# Side-chain swaps in a minibinder against an SH3 domain-containing protein

The target was an SH3 domain-containing protein from Pterygota, possibly just one domain of it.

Target sequence: MWVPTKNKKYGVAVYNWEGDTRYALPLEIGDTVQILEECEGWFRGFCIKNRSLKGIFPVSYVCIKSCRVENEGANEVVTPLEDPVVNEVTLVLREWGHIWKKLYLVSGSNQAAGVLCDGPNNEHGE

Starting binder: SAQAKIRANQKVVRAVKRKAGVESELLDMNLDRAIGKAKGHLAFHREAYRKRPSDDARALIRSEQSMISALEAIKRARQQ

Computed backbone of the complex, before any changes:
Amino acid sequence: MWVPTKNKKYGVAVYNWEGDTRYALPLEIGDTVQILEECEGWFRGFCIKNRSLKGIFPVSYVCIKSCRVENEGANEVVTPLEDPVVNEVTLVLREWGHIWKKLYLVSGSNQAAGVLCDGPNNEHGE
Amino acid sequence: SAQAKIRANQKVVRAVKRKAGVESELLDMNLDRAIGKAKGHLAFHREAYRKRPSDDARALIRSEQSMISALEAIKRARQQ
């Protein structure tokens, strides 16, 4: 059973996840998400930069963070409250993740490193 | 290229080491995920080397081993 959050709840993604179903919310390291509901190891929410796409993702793939929220015109601006130097590490890991994806694809095999690629539903994502 | 990937590994270690004293759950979770990913990279490169030995594959294996060792040491230090 999905339980709605009582107050606005946010997290920062710590894992690259493409999702394995059409109900999944793809995540990239460093993404800020709003968490709407939770159910036994799963969150449901959306990425702040793409509010129209809602989906589910594992709780272990995000770090819960307090955020500063600013009302700018038509859209909110949500900024995680985090030490700037920790944000720098997050950005380095995001870049590192992109380089790794390229290595896996160059090898030409998904089977041996399936854990390193997200789920099987990514075959049509051109 | 192998050198670009080695440099990327080194950049991660330097960035994390520079901030090892900062208390942050986000940093701890990122560290755990990076260690897990690096172990996956190591397994991949070892299999590639087994199938076709090369200097690049050997260098990548050493780079992943060094990265894992460094990150695990930082993790242990942060847990004190």
């Amino acid at each position: 059973m999905w339980v709605p959050t009582k107050n606005k709840k946010y997290g920062v993604a710590v894992y690259n996840w493409e999702g394995d179903t059409r109900y999944a919310l793809p995540l990239e390291i460093g993404d800020t998400v709003q968490i709407l509901e939770e159910c036994e190891g799963w969150f449901r929410g959306f990425c702040i930069k793409n509010r129209s796409l809602k989906g589910i993702f594992p709780v272990s793939y995000v770090c819960i963070k307090s955020c500063r929220v600013e009302n700018e015109g038509a859209n909110e601006v949500v900024t995680p409250l985090e030490d700037p130097v920790v944000n720098e590490v997050t950005l380095v890991l995001r870049e590192w993740g992109h380089i790794w994806k390229k290595l896996y694809l160059v090898s030409g095999s998904n089977q041996a490193a399936g854990v390193l690629c997200d789920g099987p539903n990514n075959e049509h994502g051109e | 290229s192998a050198q670009a990937k080695i440099r990327a590994n080194q950049k991660v270690v330097r960035a994390v080491k520079r901030k090892a004293g900062v208390e942050s759950e986000l940093l701890d979770m990122n560290l755990d995920r990076a260690i897990g990913k690096a172990k996956g990279h190591l397994a991949f490169h070892r299999e590639a080397y087994r199938k076709r030995p090369s200097d690049d594959a050997r260098a990548l294996i050493r780079s992943e081993q060094s990265m894992i060792s460094a990150l695990e040491a930082i993790k242990r230090a942060r847990q004190q």

All structures and outcomes here are a model's predictions, plausible but never checked by measurement.

## Trial 1: A34L

The A34L swap ranked far worse than the starting design. In the binder's second helix, A34 had only grazed target L93 and W96, and with leucine the binder could not be placed reliably. There may have been too little room for the larger side chain.

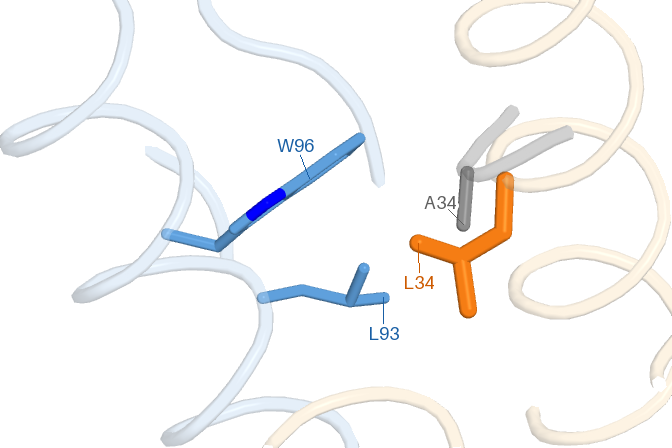
A34L beside target L93 and W96, with the old side chain in gray, the new one in orange and target residues in blue. Throughout, dashed lines are the polar contacts of just the one model drawn; the text follows the consensus of the predictions, so the two can differ.

## Trial 2: M29Q+H41I

Predicted binding was much weaker with M29Q+H41I, both in helix 2. Binder M29 had rested against target V14 and C63, whereas the more polar glutamine kept only C63. Binder I41 still met target W96 and W100, as the histidine ring had. Either swap could have been responsible.

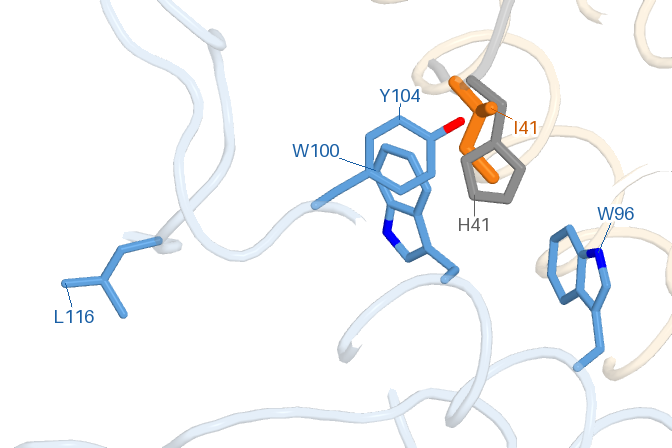
H41I with target W96, W100, Y104 and L116.

## Trial 3: K37S+H41Q

K37S+H41Q scored far below the start. From helix 2, K37 had leaned on target W96, and H41 on W96 and W100; the variant had no dependable binding arrangement. Losing a long side chain and a ring together may have left these tryptophans poorly covered.

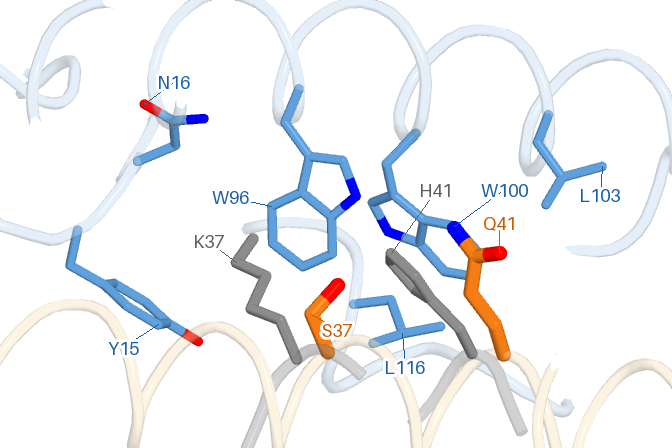
K37S+H41Q laid onto the earlier pose, with target residues including W96, W100 and L103.

## Trial 4: V12I+M29F

The predicted effect of V12I+M29F was strongly negative. Binder V12, in helix 1, had sat against target L93 and W96, and binder M29 against target V14 and C63. Both swaps stayed hydrophobic but added bulk, and the resulting complex was too uncertain to show which mattered.

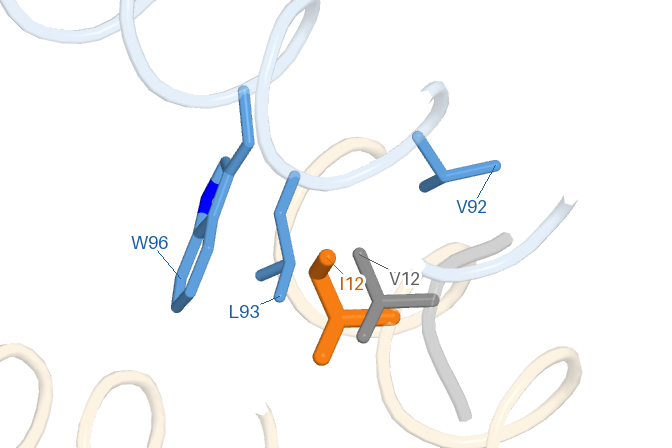
V12I with target V92, L93 and W96.

## Trial 5: G40A

G40A ranked far worse than the start. This helix 2 glycine had merely brushed target L116, yet with alanine the binder's placement became uncertain. So faint a contact did not explain so large a drop.

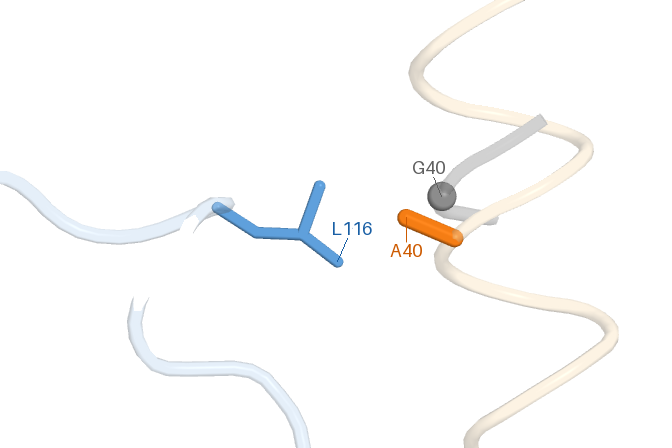
G40A laid onto the earlier pose, beside target L116.

## Trial 6: N30D

Predicted affinity was much lower with N30D, leaving the start as the running best. Binder N30, in helix 2, had lain against target V14 and L93 and hydrogen-bonded to T90. Aspartate gave no trustworthy complex, perhaps because burying a charge among hydrophobic residues is costly.

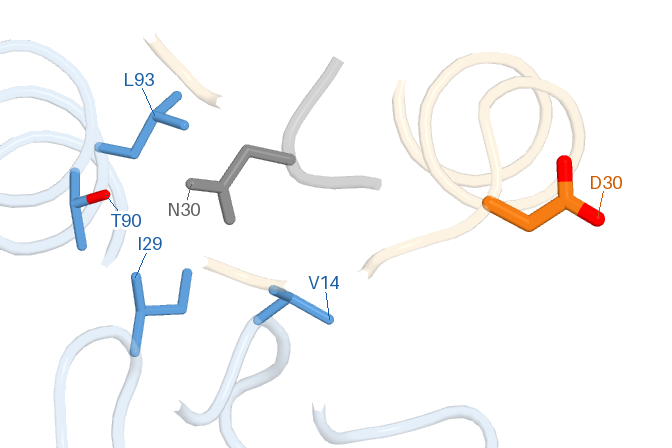
N30D laid onto the earlier pose, among target V14, I29, T90 and L93.

## Trial 7: N30L

N30L ranked better and became the running best. Leucine gave up the hydrogen bond to target T90 but nestled against V14, T90 and L93. Elsewhere, binder loop residue S24 lost contact with target V86. Taken with N30D, this suggested that the pocket valued nonpolar surface more than a polar partner for its threonine.

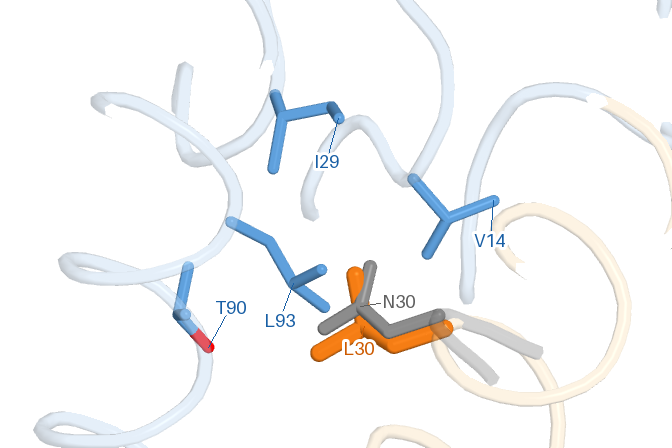
N30L among target V14, I29, T90 and L93.

## Trial 8: L26F

Adding L26F made predicted binding much weaker than with N30L alone. Early in helix 2, L26 had fitted among target V12, C63, E82 and V86. Phenylalanine traded E82 for V14, while binder L30 lost target T90. The rigid ring may have disturbed the fit of the neighbouring helical turn.

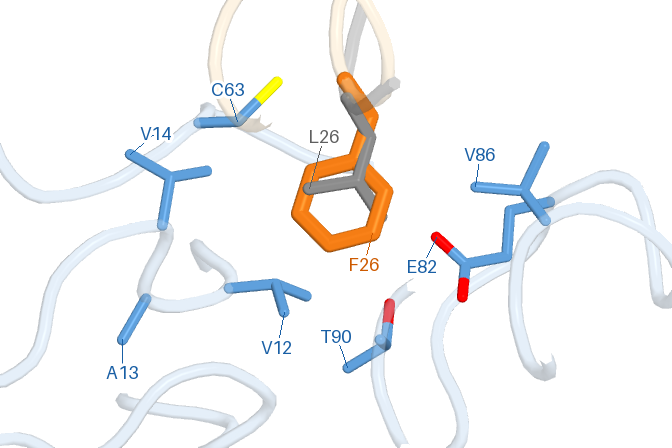
L26F with target residues including V12, V14, C63, E82 and V86.

## Trial 9: A4E+K19A

A4E+K19A scored far above the running best, and both helix 1 swaps were carried forward with N30L. A4 had lacked a steady partner, but E4 reached target I99 and L103, presumably through its methylene groups. K19 had contacted target V85 and V89 and formed a salt bridge with E88; alanine kept only V85.

Meanwhile, binder A15 and V16 gained contact with target V89, and binder H41 gained a hydrogen bond to target W100, which binder K5 stopped touching. Helix 1 may have settled more snugly, but neither swap was tested alone.

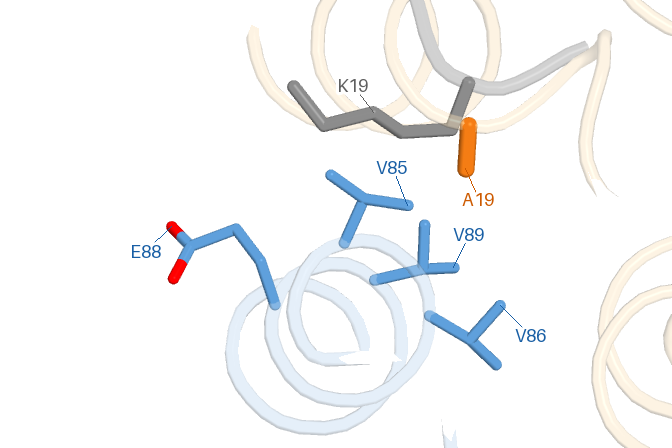
K19A with target V85, V86, E88 and V89.

## Trial 10: A8S+N9I

A8S+N9I ranked about level with the new running best and was not kept. In helix 1, serine preserved alanine's contact with target I99, while isoleucine replaced N9's hydrogen bond to target W96 with a glancing touch. That bond appeared dispensable in this pairing.

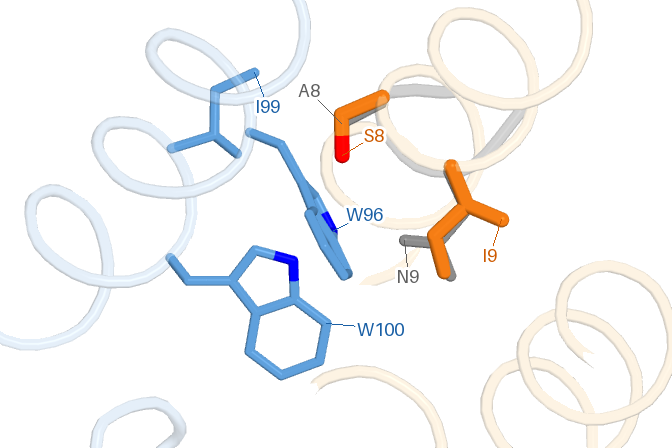
A8S+N9I with target W96, I99 and W100.

## Trial 11: V12A+A38L

The predicted effect of V12A+A38L was neutral, so the running best stayed. Shrinking binder V12 left only faint contact with target V92, L93 and W96, while L38, in helix 2, pressed on the W96 that alanine had skimmed.

Binder K5 gained target I99 and W100, and binder N9 hydrogen-bonded to W100. However, binder V16 lost target V89, and binder H41 lost its W96 contact and W100 hydrogen bond. Gains and losses may have cancelled.

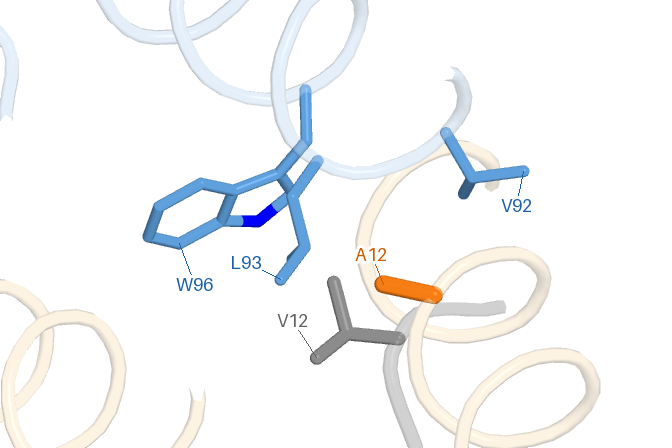
V12A with target V92, L93 and W96.

## Trial 12: R33I+G36K

Predicted affinity hardly moved with R33I+G36K, and the pair was dropped. In helix 2, R33 had stretched across target V14, Y15 and Y61 and hydrogen-bonded to the S60 backbone. Isoleucine kept only Y15, and binder position 36 had no steady partner before or after. The arginine seemingly contributed less than its contacts implied.

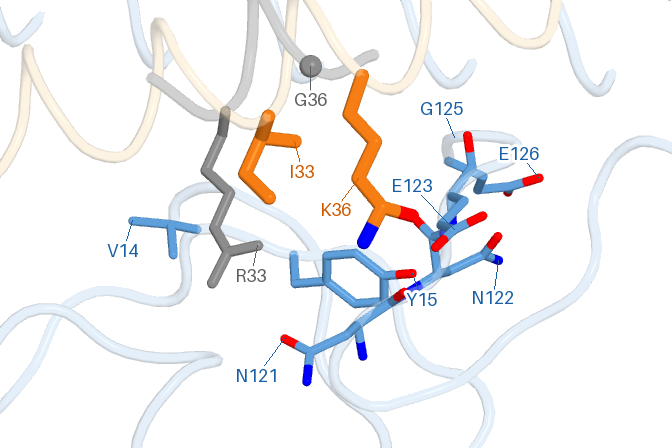
R33I+G36K with target residues including V14, Y15 and E126.

## Trial 13: G40A

G40A, now added to A4E+K19A+N30L, scored about the same as the running best and was not retained. Glycine had lightly touched target E126, and alanine made no lasting contact, although binder K5 regained target W100. The contrast with trial 5 suggested that the improved interface could absorb a change the starting one could not.

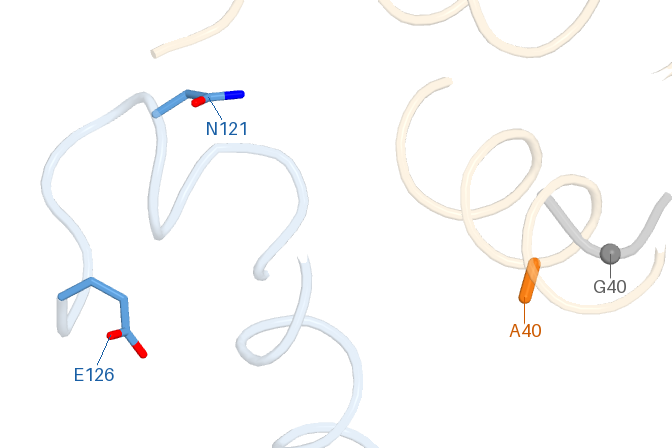
G40A with target N121 and E126.

## Trial 14: V12M+F44H

V12M+F44H left predicted binding essentially unchanged, and the running best stood. Like valine, the flexible methionine covered target V92, L93 and W96. In helix 2, histidine kept phenylalanine's contact with target Y104. Binder L30 gained target V89 and binder R33 lost target Y61, but both swapped positions kept their partners, which probably explained the tie.

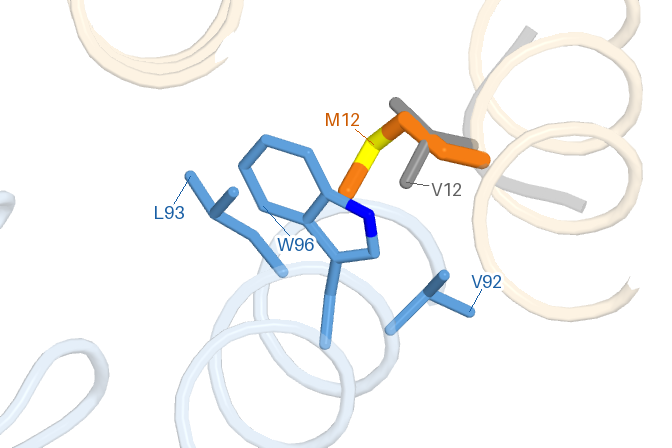
V12M with target V92, L93 and W96.

## Trial 15: E25R+R33E

The two helix 2 charge reversals, E25R+R33E, ranked alongside the running best without replacing it. Binder position 25 still touched target C63, while E33 kept only target Y15. Elsewhere, binder K5 and A34 picked up target W100 and L93 respectively, and binder E4 lost target I99. Neither charge looked essential, though the reversals could have offset each other.

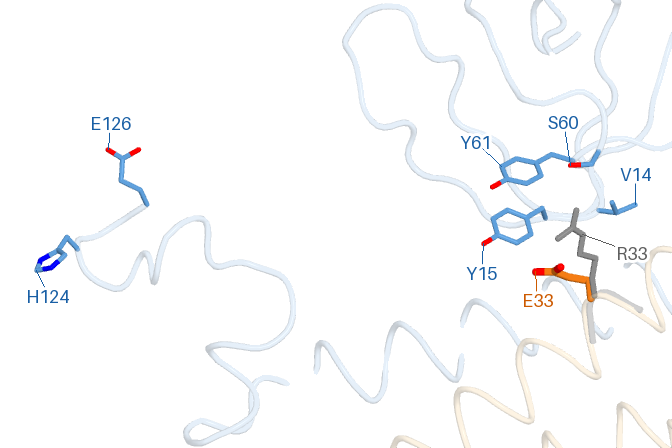
R33E with target residues including V14, Y15, S60 and Y61.

## Trial 16: G36A

G36A had no appreciable predicted effect and was not adopted. Glycine had made no consistent contact from helix 2, and alanine only just reached target P120, as might be expected at the interface's edge.

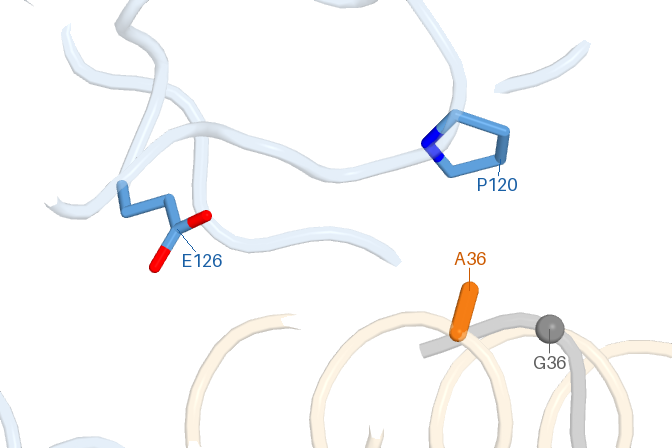
G36A with target P120 and E126.

## The overall best design

The best design was A4E+K19A+N30L, which ranked far better than the start and had a confidently predicted interface.

Final binder: SAQEKIRANQKVVRAVKRAAGVESELLDMLLDRAIGKAKGHLAFHREAYRKRPSDDARALIRSEQSMISALEAIKRARQQ

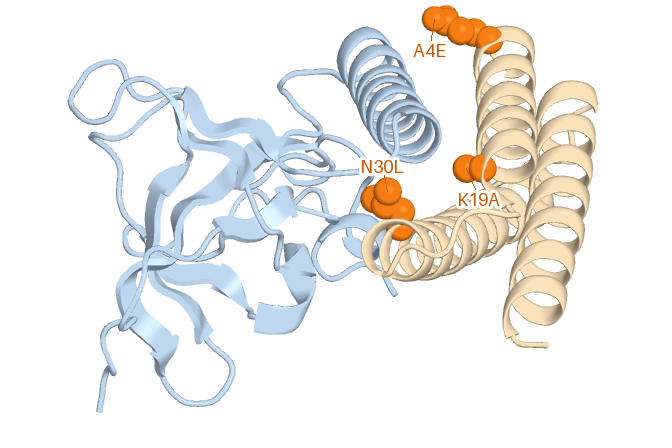
The final complex, with the target in pale blue, the binder in pale orange and the A4E+K19A+N30L side chains as orange spheres.

## What this target wants from a binder

The predictions favored well-fitted hydrophobic side chains along the target helix bearing V86, V89, V92, L93 and W96, and over nearby V14 and C63. The clearest evidence was at binder position 30, where leucine beat asparagine and aspartate, and position 26, where leucine beat phenylalanine. In helix 1, they favored E4 together with a small A19, around a nonpolar face of V12, A15 and V16. The best design also kept binder M29 against target V14 and C63, and the long K37 and aromatic H41 at the target's tryptophans; paired swaps involving these three fared badly.

The predictions argued against a negative charge at binder position 30 and extra bulk at 26 or 34. Alanine at 40 was tolerated only in the improved design. Binder positions 8, 9, 25, 33, 36 and 44 looked more forgiving, though mostly tested in pairs. Overall, a close nonpolar fit appeared to count for more than preserving an individual hydrogen bond or salt bridge.